Client: How does a nanobody grip a site where greasy methionine, valine and phenylalanine side chains lie among charged residues and loop backbone that needs hydrogen bonds? My target is a globin domain-containing protein from Rhodobacterales.

Target sequence: MPLEPQQIDLIRESFDVLKKNPNRRSVEFYQAFFARAPEVKGMFREDLEGQGMRFLTTLSLIVGHLDRPEAIDSRLEELGHTHRAMGVTPEQFGPMGEALIEVLENALGEGFTAEARKAWEAGFAEISQFVIAKGGIGAD

Starting nanobody: QLQLVESGGGLVQAGGSLRLSCTASGNAYAMGWFRQGPGKEREFVAVIRWSDGKTRYVDSVKGRFTISRDNAKNTLYLQMNSLKSEDTAVYYCAALRAVFAIELYWGKGTRVTVSS

Consultant: It has to cover nonpolar surface while giving buried polar groups a partner. All structures and binding effects here are computed rather than measured, and may be mistaken. Numbering is sequential along each chain, not an antibody scheme, and edits are always in the binder.

Client: What does Phe100Gly do?

Consultant: Predicted affinity increases, making this the working design. The ring's contacts with target Phe55, Thr58, Ile62, Leu79, Phe93 and Met96 disappear, but glycine keeps the backbone hydrogen bonds to Thr58 and His83. Binder Ala28, Arg49 and Val99 gain contacts with target Met43, Glu39 and Val40, respectively, so removing the ring may let the nanobody settle differently.

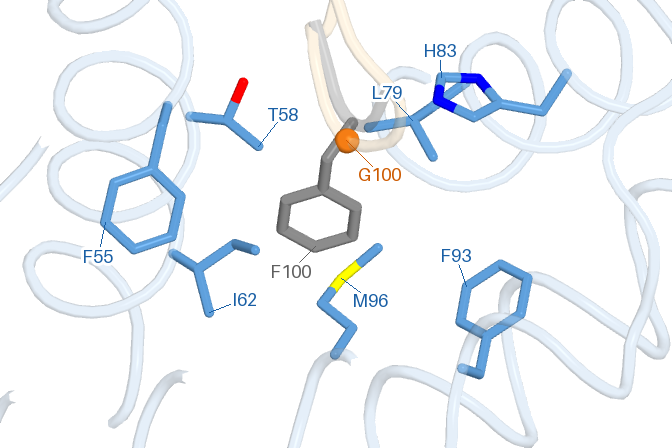
Phe100Gly, with the old residue gray, the new one orange, and target residues including Phe55, Thr58 and His83 blue. Only one of the repeated predictions is pictured each time, with dashes for its possible hydrogen bonds; only those that persist from model to model count as bonds in the text.

Client: And Ala28Val/Arg49Lys?

Consultant: This variant ranks far lower, with no reliable pose. Ala28 makes a backbone hydrogen bond to target Met43, and Arg49 rests against target Glu39. Branching at 28 or losing the flat guanidinium at 49 could be responsible.

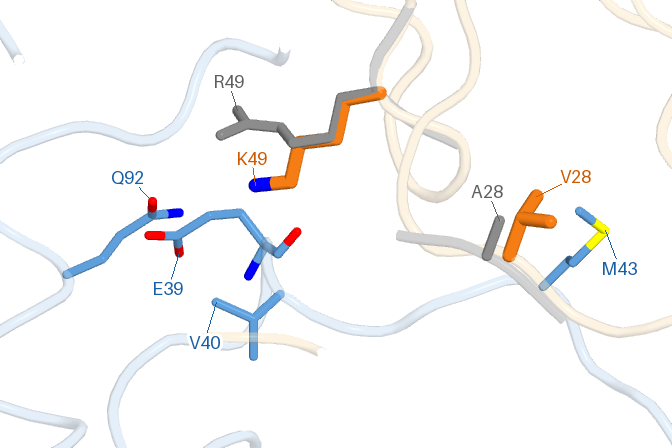
Ala28Val/Arg49Lys overlaid on the earlier pose, near target Glu39 and Met43.

Client: How does Leu96His fare?

Consultant: It is predicted to diminish binding sharply. Leucine lies against target His83 and Met86, whereas histidine yields no dependable complex. A polar, flat ring probably suits that spot poorly.

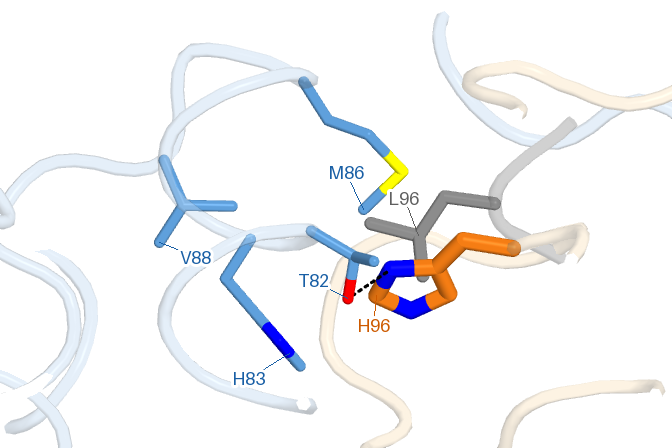
Leu96His beside target His83 and Met86.

Client: What about Val47Tyr?

Consultant: Predicted affinity decreases greatly. Valine touches target Met86, and with tyrosine the binder's placement becomes uncertain. The much larger ring may crowd the methionine.

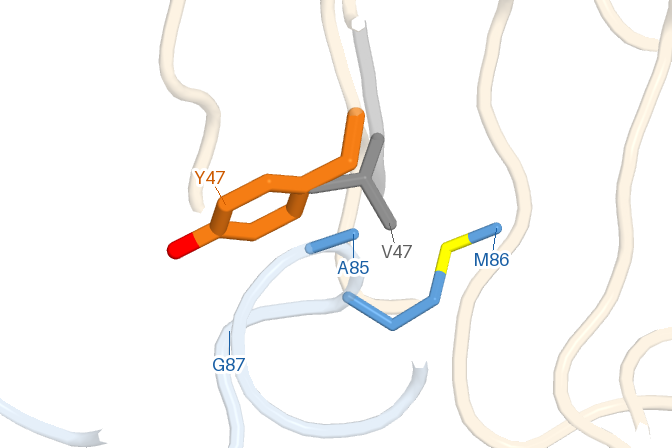
Val47Tyr near target Ala85, Met86 and Gly87.

Client: And Arg56Trp?

Consultant: It ranks much lower. Arginine hydrogen-bonds to the backbone of target Arg84 and Ala85 and forms a salt bridge with Asp140. Tryptophan lacks the charge and the flexible array of donors, which may explain why no convincing pose emerges.

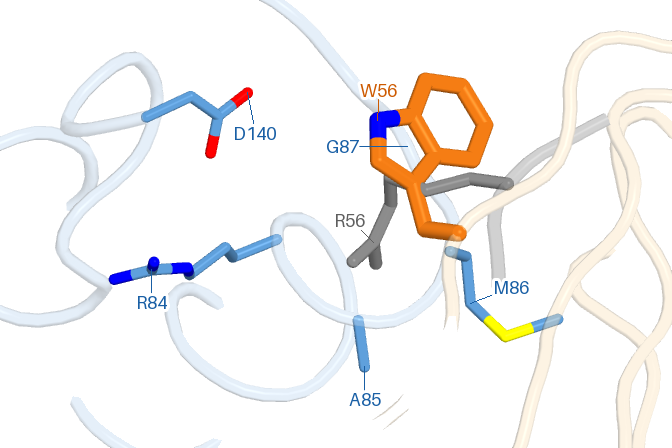
Arg56Trp with target Arg84, Ala85 and Asp140.

Client: What happens with Ala28Thr/Gly100Phe?

Consultant: Predicted affinity decreases, and the pose is uncertain. The old residues both bond through their backbones, Ala28 to target Met43 and Gly100 to target Thr58 and His83. A penalty for restoring the ring fits the earlier comparison, though threonine may contribute.

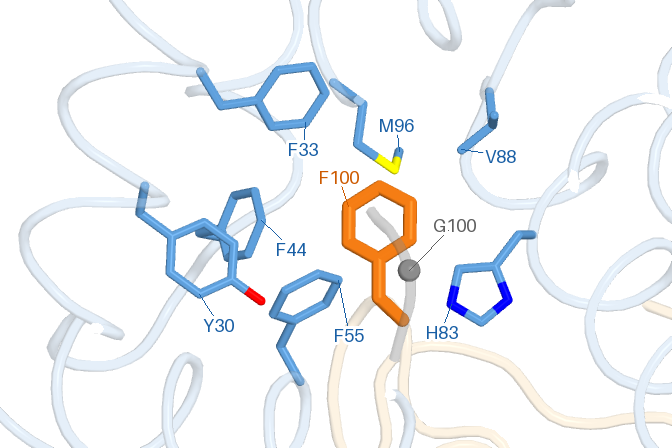
Gly100Phe among target Tyr30, Phe33, Phe55 and His83.

Client: How about Gly26Trp/Tyr29Ser?

Consultant: The pair ranks far lower and cannot be placed reliably. Gly26 only grazes target Met43, while Tyr29 covers target Val40 and Val88 and hydrogen-bonds to Gln92. Losing that aromatic cover could hurt, as could added bulk at 26.

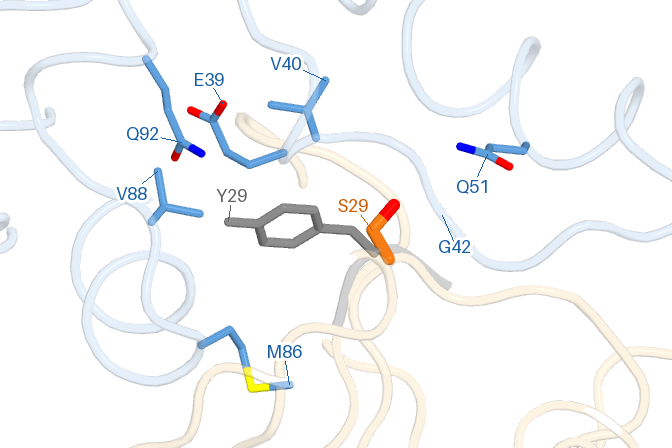
Tyr29Ser superimposed on the earlier pose, near target Val40, Val88 and Gln92.

Client: And Asn27Phe/Leu104His?

Consultant: There is a large decrease in predicted affinity, with no clear bound arrangement. Asn27 hydrogen-bonds to target Gln51 and the Met43 backbone, and Leu104 leans on target Thr82 and Met86. One edit removes a polar amide and the other puts polarity into a greasy contact, so either could be costly.

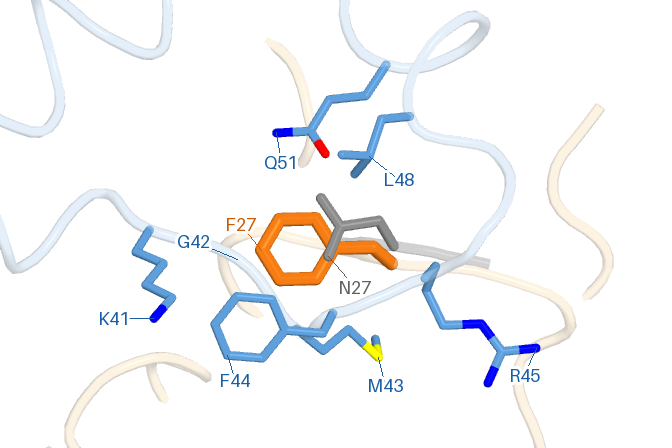
Asn27Phe laid onto the earlier pose, beside target Gly42, Met43 and Gln51.

Client: What does Leu96Ile do?

Consultant: It ranks much lower. Leucine's fit against target His83 and Met86 gives way to an uncertain pose. Isoleucine is just as large and similarly greasy, so shape seems to matter.

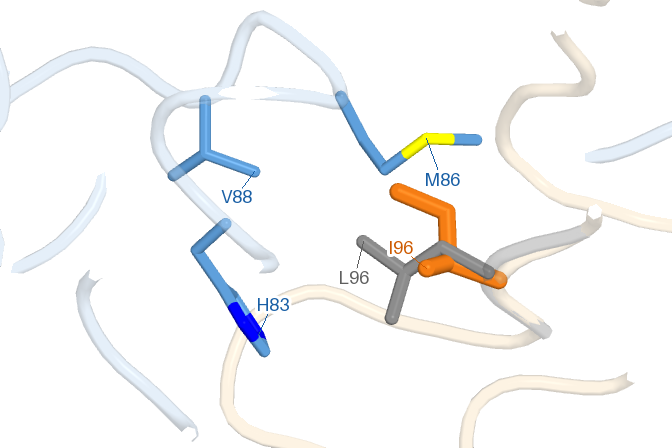
Leu96Ile overlaid on the earlier pose, with target His83, Met86 and Val88.

Client: And Arg49Ser/Ala95Ser?

Consultant: Together they are predicted to diminish binding greatly, leaving no trustworthy complex. Arg49 contacts target Glu39, and Ala95 just brushes target Met86. Serine may be too short at 49, but neither edit is tested alone.

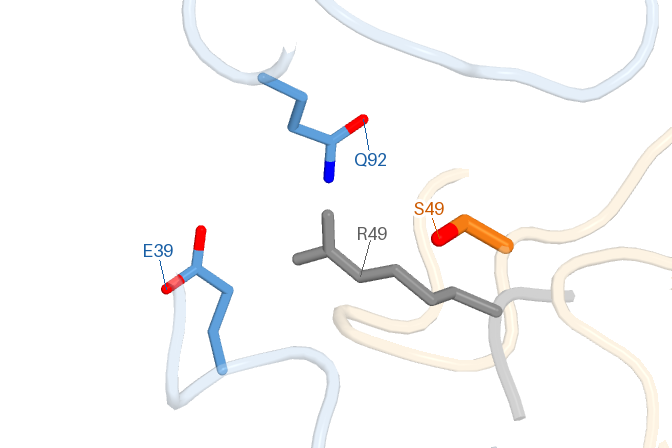
Arg49Ser near target Glu39 and Gln92.

Client: What about Leu96Val?

Consultant: Predicted affinity decreases steeply, and the pose is unresolved. Valine is shorter than leucine and, like isoleucine, branches next to the backbone, so it may fit poorly against target His83 and Met86. The working design still carries only Phe100Gly.

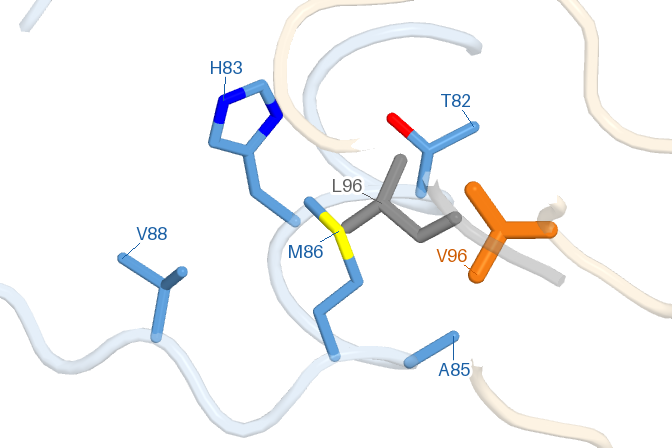
Leu96Val beside target Thr82, His83 and Met86.

Client: How does Ala30Ser fare?

Consultant: It is predicted to boost binding and joins the working design. Serine keeps alanine's contact with target Met86 and adds a hydrogen bond to its backbone, plausibly the source of the gain. Elsewhere, binder Tyr29 gains a bond to the target Gly87 backbone, binder Ile102 shifts its packing from target Leu79 to Thr58, and binder Ala28 loses its bond to target Met43.

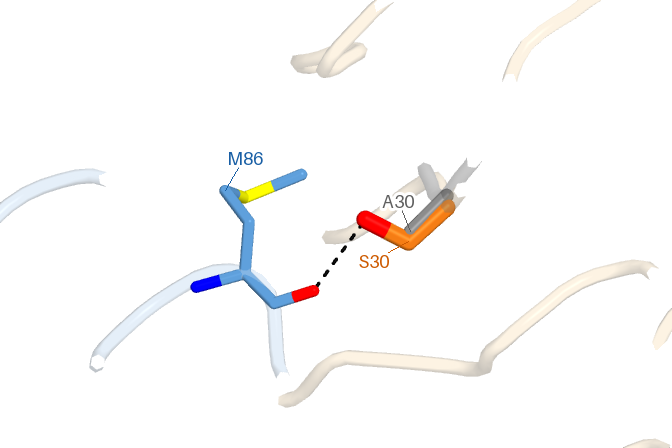
Ala30Ser next to target Met86.

Client: And Arg56Tyr/Glu103Thr?

Consultant: That variant ranks far lower, without a credible pose. Arg56 bonds to the backbone of target Arg84 and Ala85, whereas Glu103 hardly reaches target Arg54. Given the tryptophan result, I suspect the lost arginine, though the pair cannot settle that.

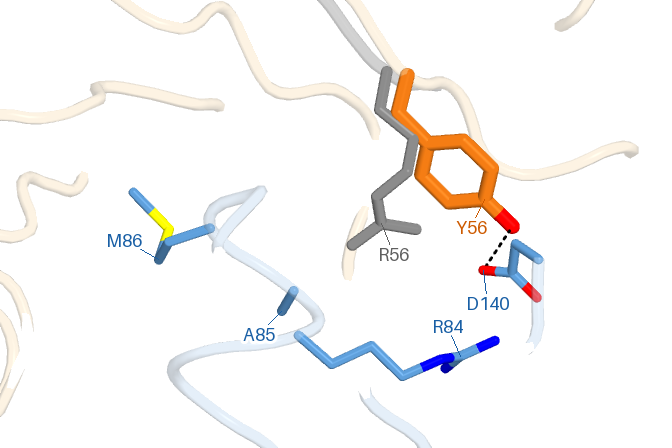
Arg56Tyr near target Arg84, Ala85 and Asp140.

Client: What comes of Tyr29Phe/Ser51Gly?

Consultant: Predicted affinity increases, and both edits are kept. Phenylalanine gives up hydrogen bonds to target Gly87 and Gln92, but still covers Val40 and Val88 and now lies against Met43 and Gly87. Glycine loses serine's bond to the target Glu39 backbone, while binder Arg49 moves from Glu39 to bond with the Gly87 backbone. The new contacts may outweigh those lost, but neither edit can take sole credit.

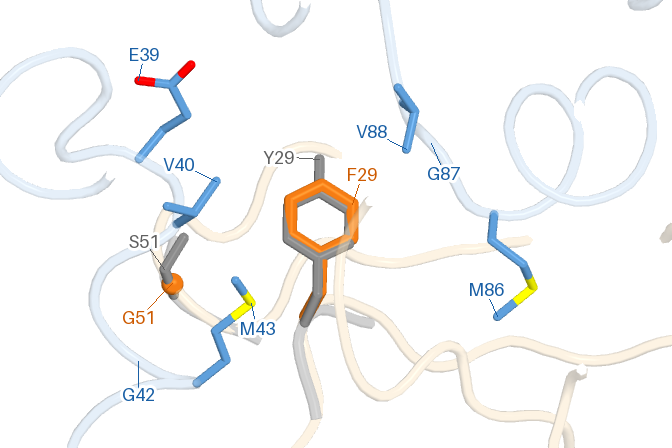
Tyr29Phe/Ser51Gly with target Glu39, Val40, Met43, Gly87 and Val88.

Client: And Arg97Pro/Ile102Leu?

Consultant: This ranks higher and becomes the working design. Arg97 has a salt bridge to target Asp47 but sits near the positive target Arg54. Proline forfeits the bridge, rests against Arg54 and makes a backbone hydrogen bond to target Gln51. Relieved repulsion or a stiffer loop may help. Leucine touches target Thr58 as isoleucine does, and its share is unknown.

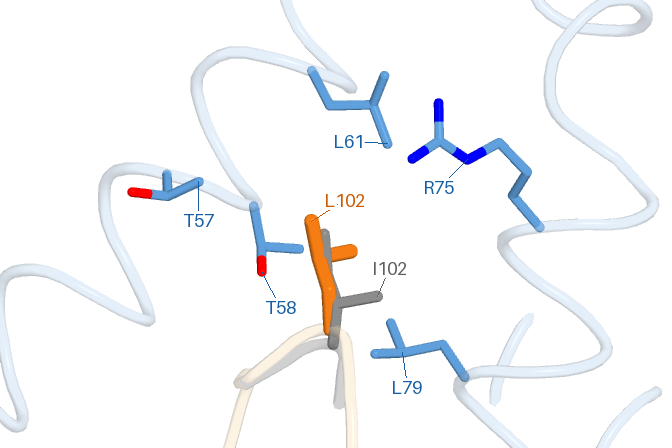
Ile102Leu near target Thr58, Leu61 and Leu79.

Client: What does Leu96Val do in this background?

Consultant: It is predicted to diminish binding severely, so leucine stays. Leucine still meets target His83 and Met86, and valine again gives no reliable pose, suggesting that the shape requirement persists.

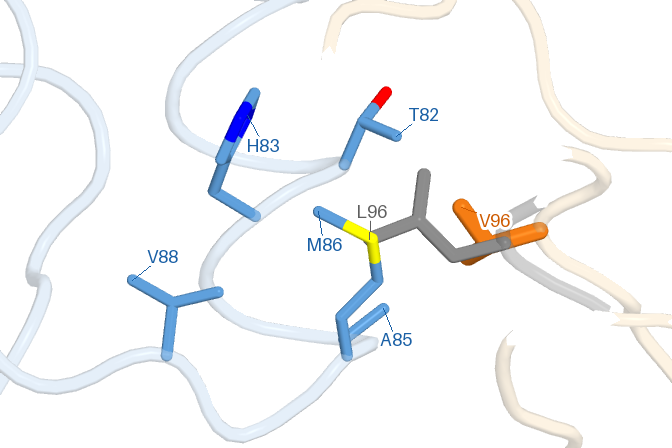
Leu96Val with target His83, Met86 and Val88.

Client: Which design is best overall?

Consultant: The one carrying Tyr29Phe/Ala30Ser/Ser51Gly/Arg97Pro/Phe100Gly/Ile102Leu. It ranks far higher than the start, with a confidently predicted interface.

Its sequence: QLQLVESGGGLVQAGGSLRLSCTASGNAFSMGWFRQGPGKEREFVAVIRWGDGKTRYVDSVKGRFTISRDNAKNTLYLQMNSLKSEDTAVYYCAALPAVGALELYWGKGTRVTVSS

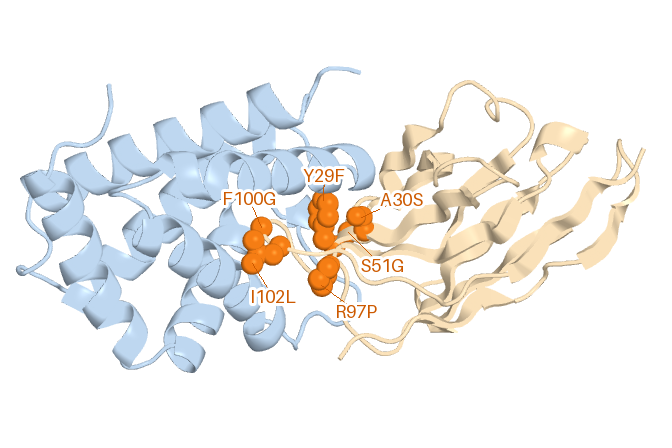
The whole final complex, with the target pale blue, the binder pale orange, and side chains that differ from the start as orange spheres.

Client: So what does this target want from a binder?

Consultant: The predictions favor nonpolar cover around target Met86, supplied by binder Phe34, Val47, Leu96 and Leu104, with leucine specifically preferred at 96. Binder Phe29 and Val99 cover target Val40 and Val88. Around these patches, binder Asn27, Ser30, Arg49 and Arg56 offer hydrogen bonds to the target backbone. In the long binding loop, glycine is favored at 100, where its backbone bonds to target Thr58 and His83, and uncharged Pro97 suits the neighborhood of target Arg54.

The predictions argue against tyrosine at 47, aromatics at 56, phenylalanine at 100, and histidine or branching near the backbone at 96. They also lean against replacing Asn27, Arg49 or Leu104 or removing the ring at 29, although those preferences, like that for proline at 97, rest on paired edits.